Substitutions in a minibinder against a ribbon-helix-helix protein

The target is a predicted DNA-binding protein from Pseudomonadota that contains a ribbon-helix-helix (RHH) domain.

Target sequence: MKKRSVTLQGHSTSVSVEEPFWQELKRMAAAGNLSLSQLISGIDEARGTENLSSALRLAVLQDLKTRLETSALT

Starting binder sequence: SPEEEQERLGRAAREVARFIRENPNPSERELEEVLRRVRREVAGSPPMERGMAIFLRFVIGVAGLRLAPRVVRRLRELAQELARKAAQ

Folding the sequences together gives this model.
Amino acid sequence: MKKRSVTLQGHSTSVSVEEPFWQELKRMAAAGNLSLSQLISGIDEARGTENLSSALRLAVLQDLKTRLETSALT
Amino acid sequence: SPEEEQERLGRAAREVARFIRENPNPSERELEEVLRRVRREVAGSPPMERGMAIFLRFVIGVAGLRLAPRVVRRLRELAQELARKAAQ
């Protein structure tokens, strides 16, 4: 498991997610016209009591489910 | 400019995220006001419309179990609306 530093609202925060999740977060940010920092900051703001890494994995999971559902309709 | 749009989108995304954290069961008026503001902030820019649609789905995934079902439905509907507009 690899820790990565990201700047959120002017503060450095450490994020620990597996490389495949990190690559998906980059793709999600690019698809949404957001910087990776902006995407992570938004998810950090929306999460409740879960830690940030867990919230990020959930966001990746939801994105994949949406993409799968869209593909299944064709 | 593309940089200005990205900054505006980032602020709008954080505004929505903060709203749902602070208001998991808002009044209908409070919810409508936020959604109307979000629509206005991304209107006329397909990249921003697509970005907000994508971000709203992430938020539902992260926070949906804490939100009133009607709030989740409204966020999902807005995400679908913006995705359709961005595709036109």

All structures here are computed, and every binding outcome is judged from their interfaces rather than measured.

1. Per the model, A17V in binder helix 1 probably lowers affinity relative to the starting design, which remains the current lead. The alanine rests against target E45 and A46, and valine reaches G42 as well. Nearby, however, binder R18 loses its salt bridge to target E45, and binder R14 no longer packs against target S41. The branched side chain may hold the two helices slightly apart, at its neighbours' expense.

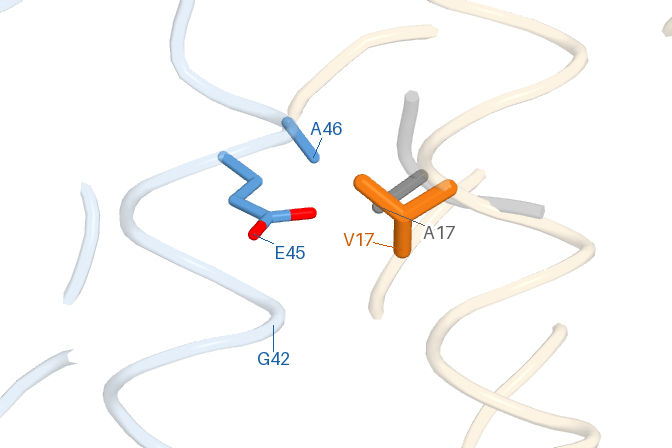
A17V beside target G42, E45 and A46, with the old side chain gray, the new one orange and target residues blue. In every panel, a dashed line is a polar contact in that particular model; the text follows the consensus of the predictions, so the two can differ.

2. With R21M in helix 1 and V62I in helix 3, the binder is predicted to underperform the current lead. Methionine touches target G48 but cannot replace the arginine's salt bridge to target E45. Binder V62 sits among target R47, A55 and A59, whereas the longer isoleucine meets I43 instead. The salt bridge from binder R66 to target E50 also disappears. Either substitution could be responsible, and neither is kept.

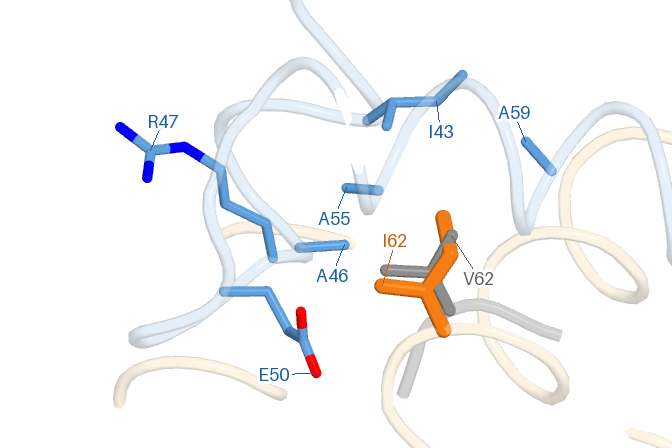
V62I among target I43, R47, A55 and A59.

3. After L9N in helix 1 and R57Q in helix 3, the binder is expected to hold the target about as tightly as the current lead does. Leucine lies against target loop residues N33 and L34; asparagine keeps the L34 contact and hydrogen-bonds to the backbone of G32 and N33. Binder position 57 only grazes target Q62 and T66 with either side chain, and binder R66 loses its salt bridge. Gains and losses may cancel, and the lead is unchanged.

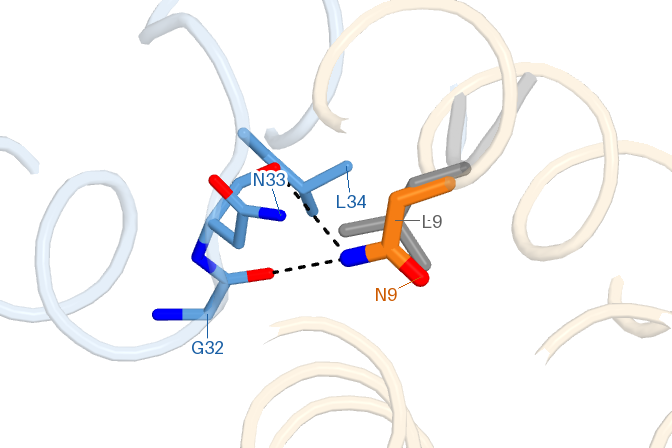
L9N next to target G32, N33 and L34.

4. The model indicates that R14Y with A17W, both in helix 1, probably lowers affinity sharply. In the current lead, R14 hydrogen-bonds to target Q9 and S41 and pairs with the charge of E45, while binder A17 lies close against the target helix. The mutant cannot be placed reliably, so its contacts are unknown. Lost charge and crowding by the aromatic rings are both plausible causes, and the pair is dropped.

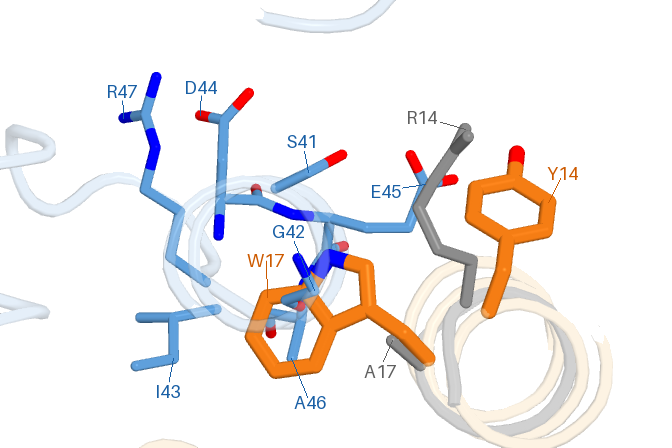
R14Y and A17W laid onto the earlier design's pose, beside target residues S41 through R47.

5. The mutant carrying Q6H, early in helix 1, falls short of the current lead in the prediction and is set aside. Glutamine touches target L34 and has a backbone hydrogen bond to Q38. Histidine contacts target L34, S35 and Q38, with hydrogen bonds to Q38 and the backbone of N33 and S35. These richer contacts do not explain the decline. The binder's R66 salt bridge is lost, but that also happens in mutant 3 at no net cost.

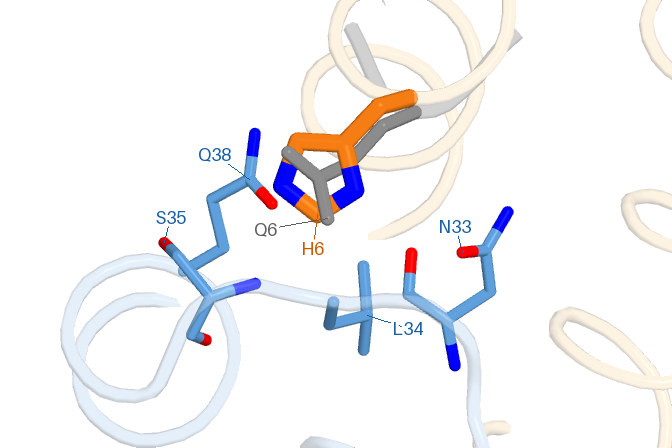
Q6H with target N33, L34, S35 and Q38.

6. After I54A and F58A in helix 3, the binder is predicted to grip the target more tightly, and this mutant becomes the current lead. Binder I54 touches target A31 and G32, while its replacement has no stable partner. Binder F58 lies against target M28, L39 and D63, while alanine only brushes M28, I43 and A59. Elsewhere, binder P47 gains contact with target N33, and binder R66 loses its salt bridge. Removing bulk may let the helix settle better, although this pair alone cannot show which substitution helps.

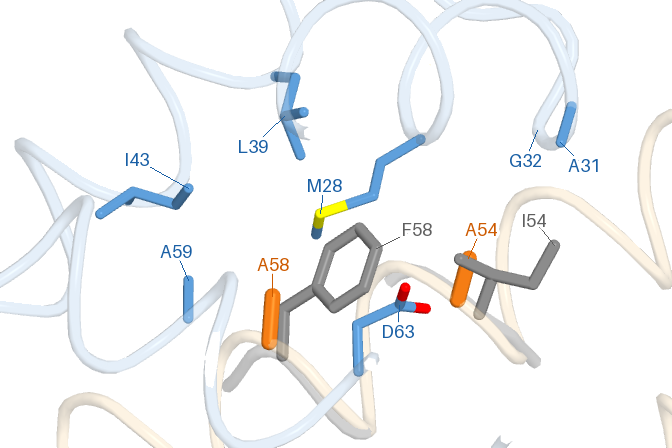
I54A and F58A facing target M28, A31, G32, L39 and D63.

7. According to the model, R21E in helix 1 with G51P in helix 3 probably weakens binding greatly, so neither is retained. Arginine forms a salt bridge with target E45 and a hydrogen bond to its backbone; glutamate loses these and lies by target A46 and G48. Proline presses on target N33 and L34, where glycine hardly reaches the surface, and binder Q6 loses its hold on target N33, L34 and Q38. Repulsion between like charges and crowding at the loop could each contribute.

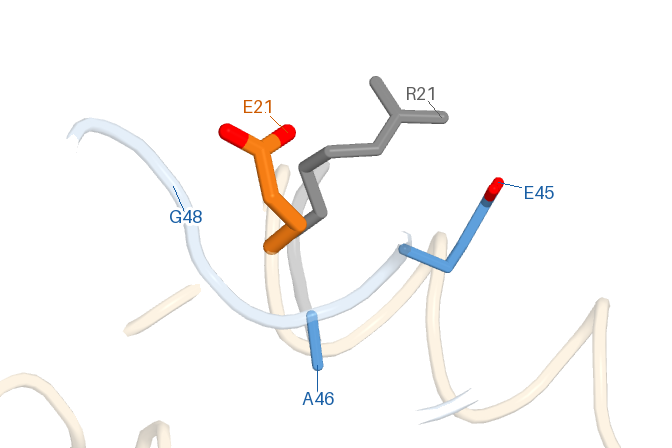
R21E near target E45, A46 and G48.

8. Assessed together, G10I in helix 1 and V62I in helix 3 leave the binder far behind the current lead in predicted binding, and both are discarded. Binder G10 skims target L34 and Q38, and binder V62 nestles against target R47, A55 and A59. No dependable arrangement emerges for the mutant. Both substitutions add bulk where space may be limited. V62I has now appeared in two weaker mutants, but always with a partner, so its own effect is uncertain.

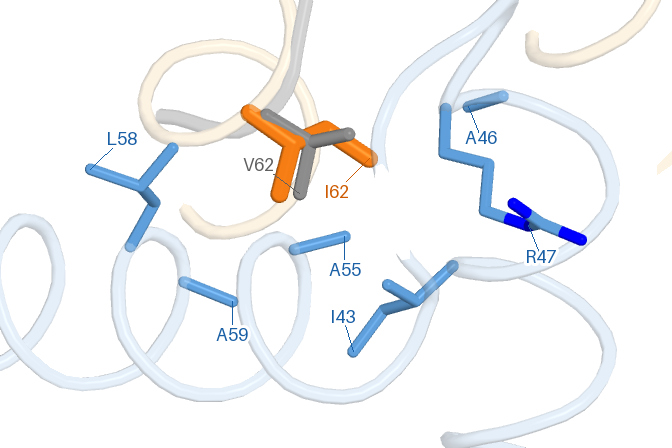
V62I with target I43, A46, R47, A55, L58 and A59.

9. After A17G, the modelled binder holds on about as tightly as the current lead, which stays in place. Alanine contacts target G42, E45 and A46, and glycine scarcely reaches them. Meanwhile, binder R14 gains packing against target E45, and binder R21 against target G48. The methyl group appears dispensable, perhaps because the flanking arginines make up for it.

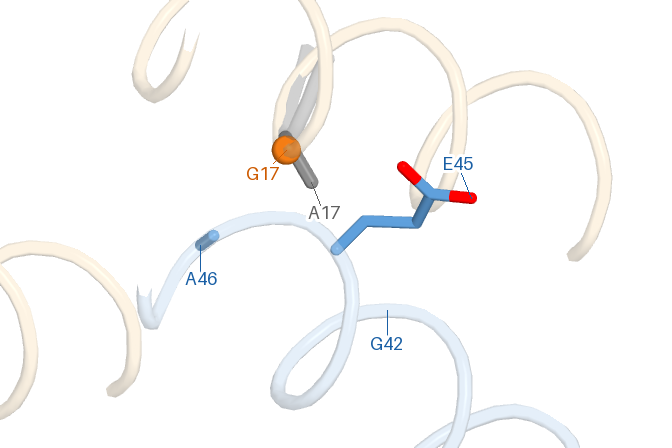
A17G opposite target G42, E45 and A46.

10. Per the model, A17H probably causes a large drop in affinity, and it is not adopted. Alanine fits against target G42, E45 and A46, but the histidine mutant has no trustworthy placement from which to read contacts. The series at this position suggests a size limit: glycine and alanine are tolerated, valine does worse, and histidine much worse. The tryptophan in mutant 4 fits that reading too.

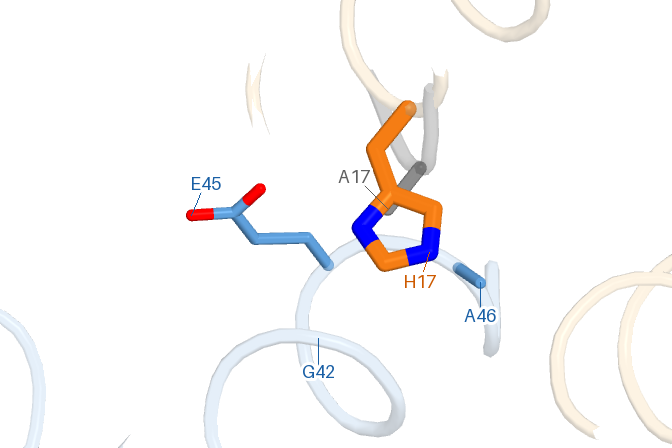
A17H opposite target G42, E45 and A46.

11. With R57Q alone, the binder outperforms the current lead by a wide predicted margin and takes its place. Arginine here leans on target T66; glutamine keeps that contact and adds a hydrogen bond to target Q62. A shorter, neutral amide may suit this polar stretch of helix better. Mutant 3 contains the same substitution without a net gain, but it also carries L9N and retains binder I54 and F58. The benefit thus seems to depend on the rest of the binder.

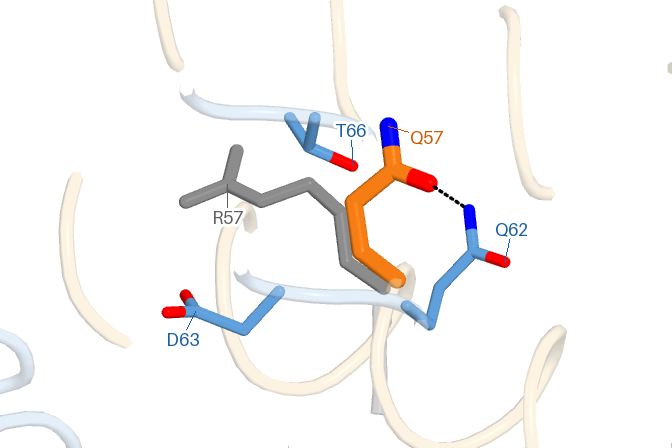
R57Q alongside target Q62, D63 and T66.

12. After F55L in helix 3, the binder is expected to hold the target more loosely than the current lead does, so phenylalanine stays. Its ring covers target G42, whereas leucine contacts target L34 and L39. Binder Q6 and L9 lose packing against target L34 and N33, respectively, although new hydrogen bonds join binder Q6 to target Q38 and binder G51 to target G32. Glycine leaves a flat patch on a helix, and leucine may fit it less well while disturbing packing at the nearby loop.

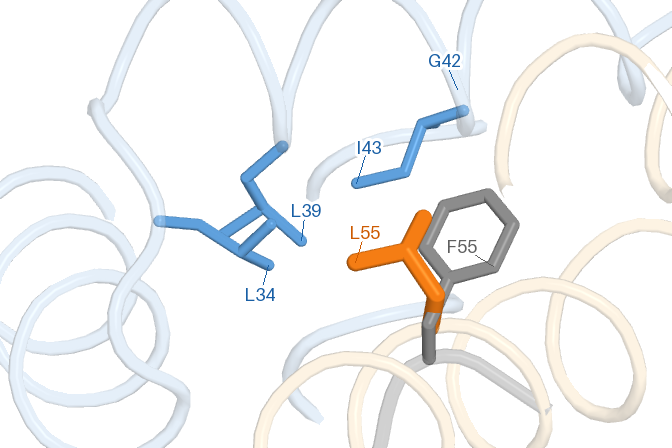
F55L among target L34, L39, G42 and I43.

13. In the model, G10A in helix 1 with R50E in helix 3 probably leaves affinity unchanged, and the pair is not carried forward. Alanine makes contact with target Q38, which glycine only skims, while binder Q6 trades its backbone hydrogen bond to that residue for packing. Binder position 50 stays at the fringe of target A31 and N33 with either charge, which may explain why the reversal is tolerated.

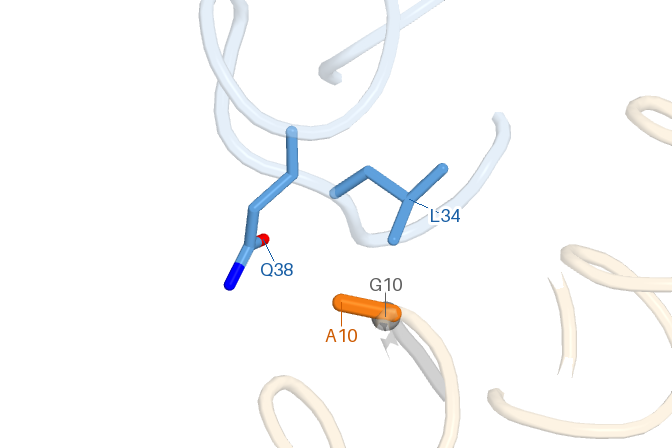
G10A near target L34 and Q38.

14. The mutant combining A17G and A54I is predicted to outperform the current lead, and it becomes the new one. Glycine again withdraws from target G42, E45 and A46. Isoleucine reaches target M28 and A31, where alanine has no lasting contact, and binder F55 and A58 both gain packing against target I43. Since A17G alone is neutral on an earlier lead, the restored hydrophobic side chain is the likelier source of the gain. By extension, F58A may be the useful half of mutant 6.

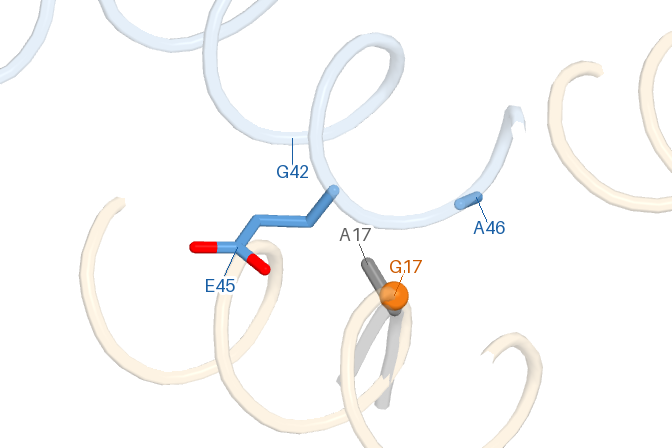
A17G beside target G42, E45 and A46.

15. After E7I in helix 1 and F55V in helix 3, predicted binding is about as tight as that of the current lead, which is kept. Binder position 7 barely reaches target Q38 in either form. Valine gives up the ring's contacts with target G42 and I43 and only brushes L34, while binder V59 gains contact with target A46. The contacts do not readily explain why this costs so little, but an aromatic ring is apparently not essential in this setting.

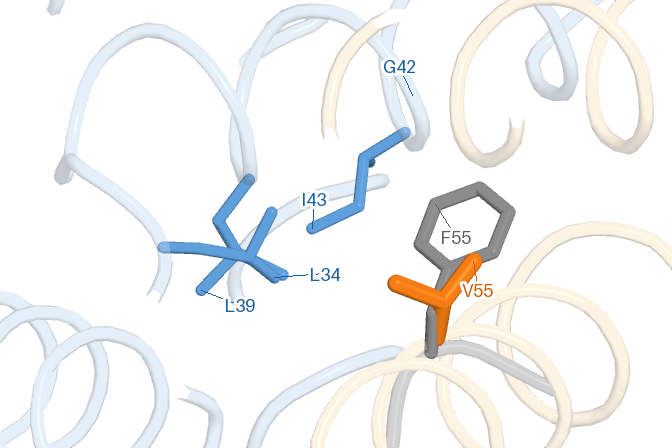
F55V with target L34, L39, G42 and I43.

16. Per the model, Q6T in helix 1 with G51T in helix 3 probably reduces affinity greatly, and both are rejected. Binder T6 preserves the glutamine's hydrogen bonds to target N33 and Q38 but loses its packing against L34. Binder T51 presses on target G32 and L34 and hydrogen-bonds to the N33 backbone, where glycine only grazes G32. Binder P47 and F55 lose contact with target N33 and I43, respectively. As in mutant 7, filling the space at position 51 may displace other contacts, though neither mutant isolates that effect.

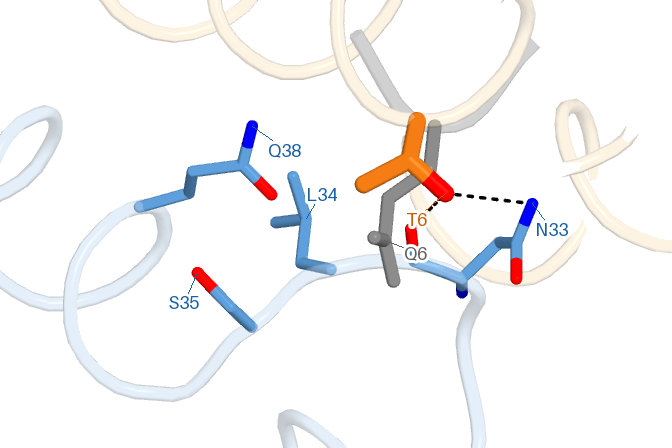
Q6T beside target N33, L34, S35 and Q38.

The best design overall is mutant 14, which differs from the start by A17G, R57Q and F58A and is predicted to bind far better.

Final binder sequence: SPEEEQERLGRAAREVGRFIRENPNPSERELEEVLRRVRREVAGSPPMERGMAIFLQAVIGVAGLRLAPRVVRRLRELAQELARKAAQ

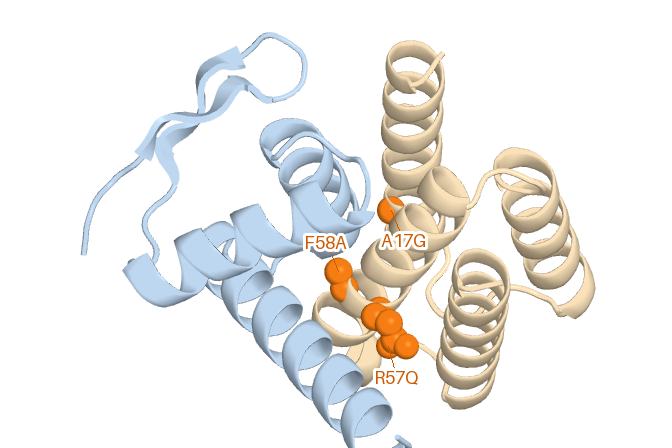
The final complex, with the target pale blue, the binder pale orange and side chains that differ from the start as orange spheres.

The predictions favor a binder that engages this target through helices 1 and 3. On helix 1, Q6 and L9 hold the target's N33–L34 loop, with glutamine preferred over histidine at position 6. Binder R14, R18 and R21 surround target E45, suggesting that long, positive side chains suit this patch. Between them, position 17 does best as glycine or alanine.

On helix 3, the clearest predicted gain comes from glutamine at 57, which hydrogen-bonds to target Q62 and T66 in the final design. The favored packing places binder I54 against target M28 and A31, a small binder A58 against target I43 and A59, and binder V62 against target R47, A55 and A59. Binder F55 covers target G42 and I43, while binder R66 hydrogen-bonds to the target backbone at A46 and R47.

The predictions argue against bulk at binder position 17 and leucine at 55. Less firmly, because the evidence comes from paired substitutions, they disfavor replacing binder R14 or R21, enlarging G51, placing isoleucine at 10 or 62, and keeping a large ring at 58.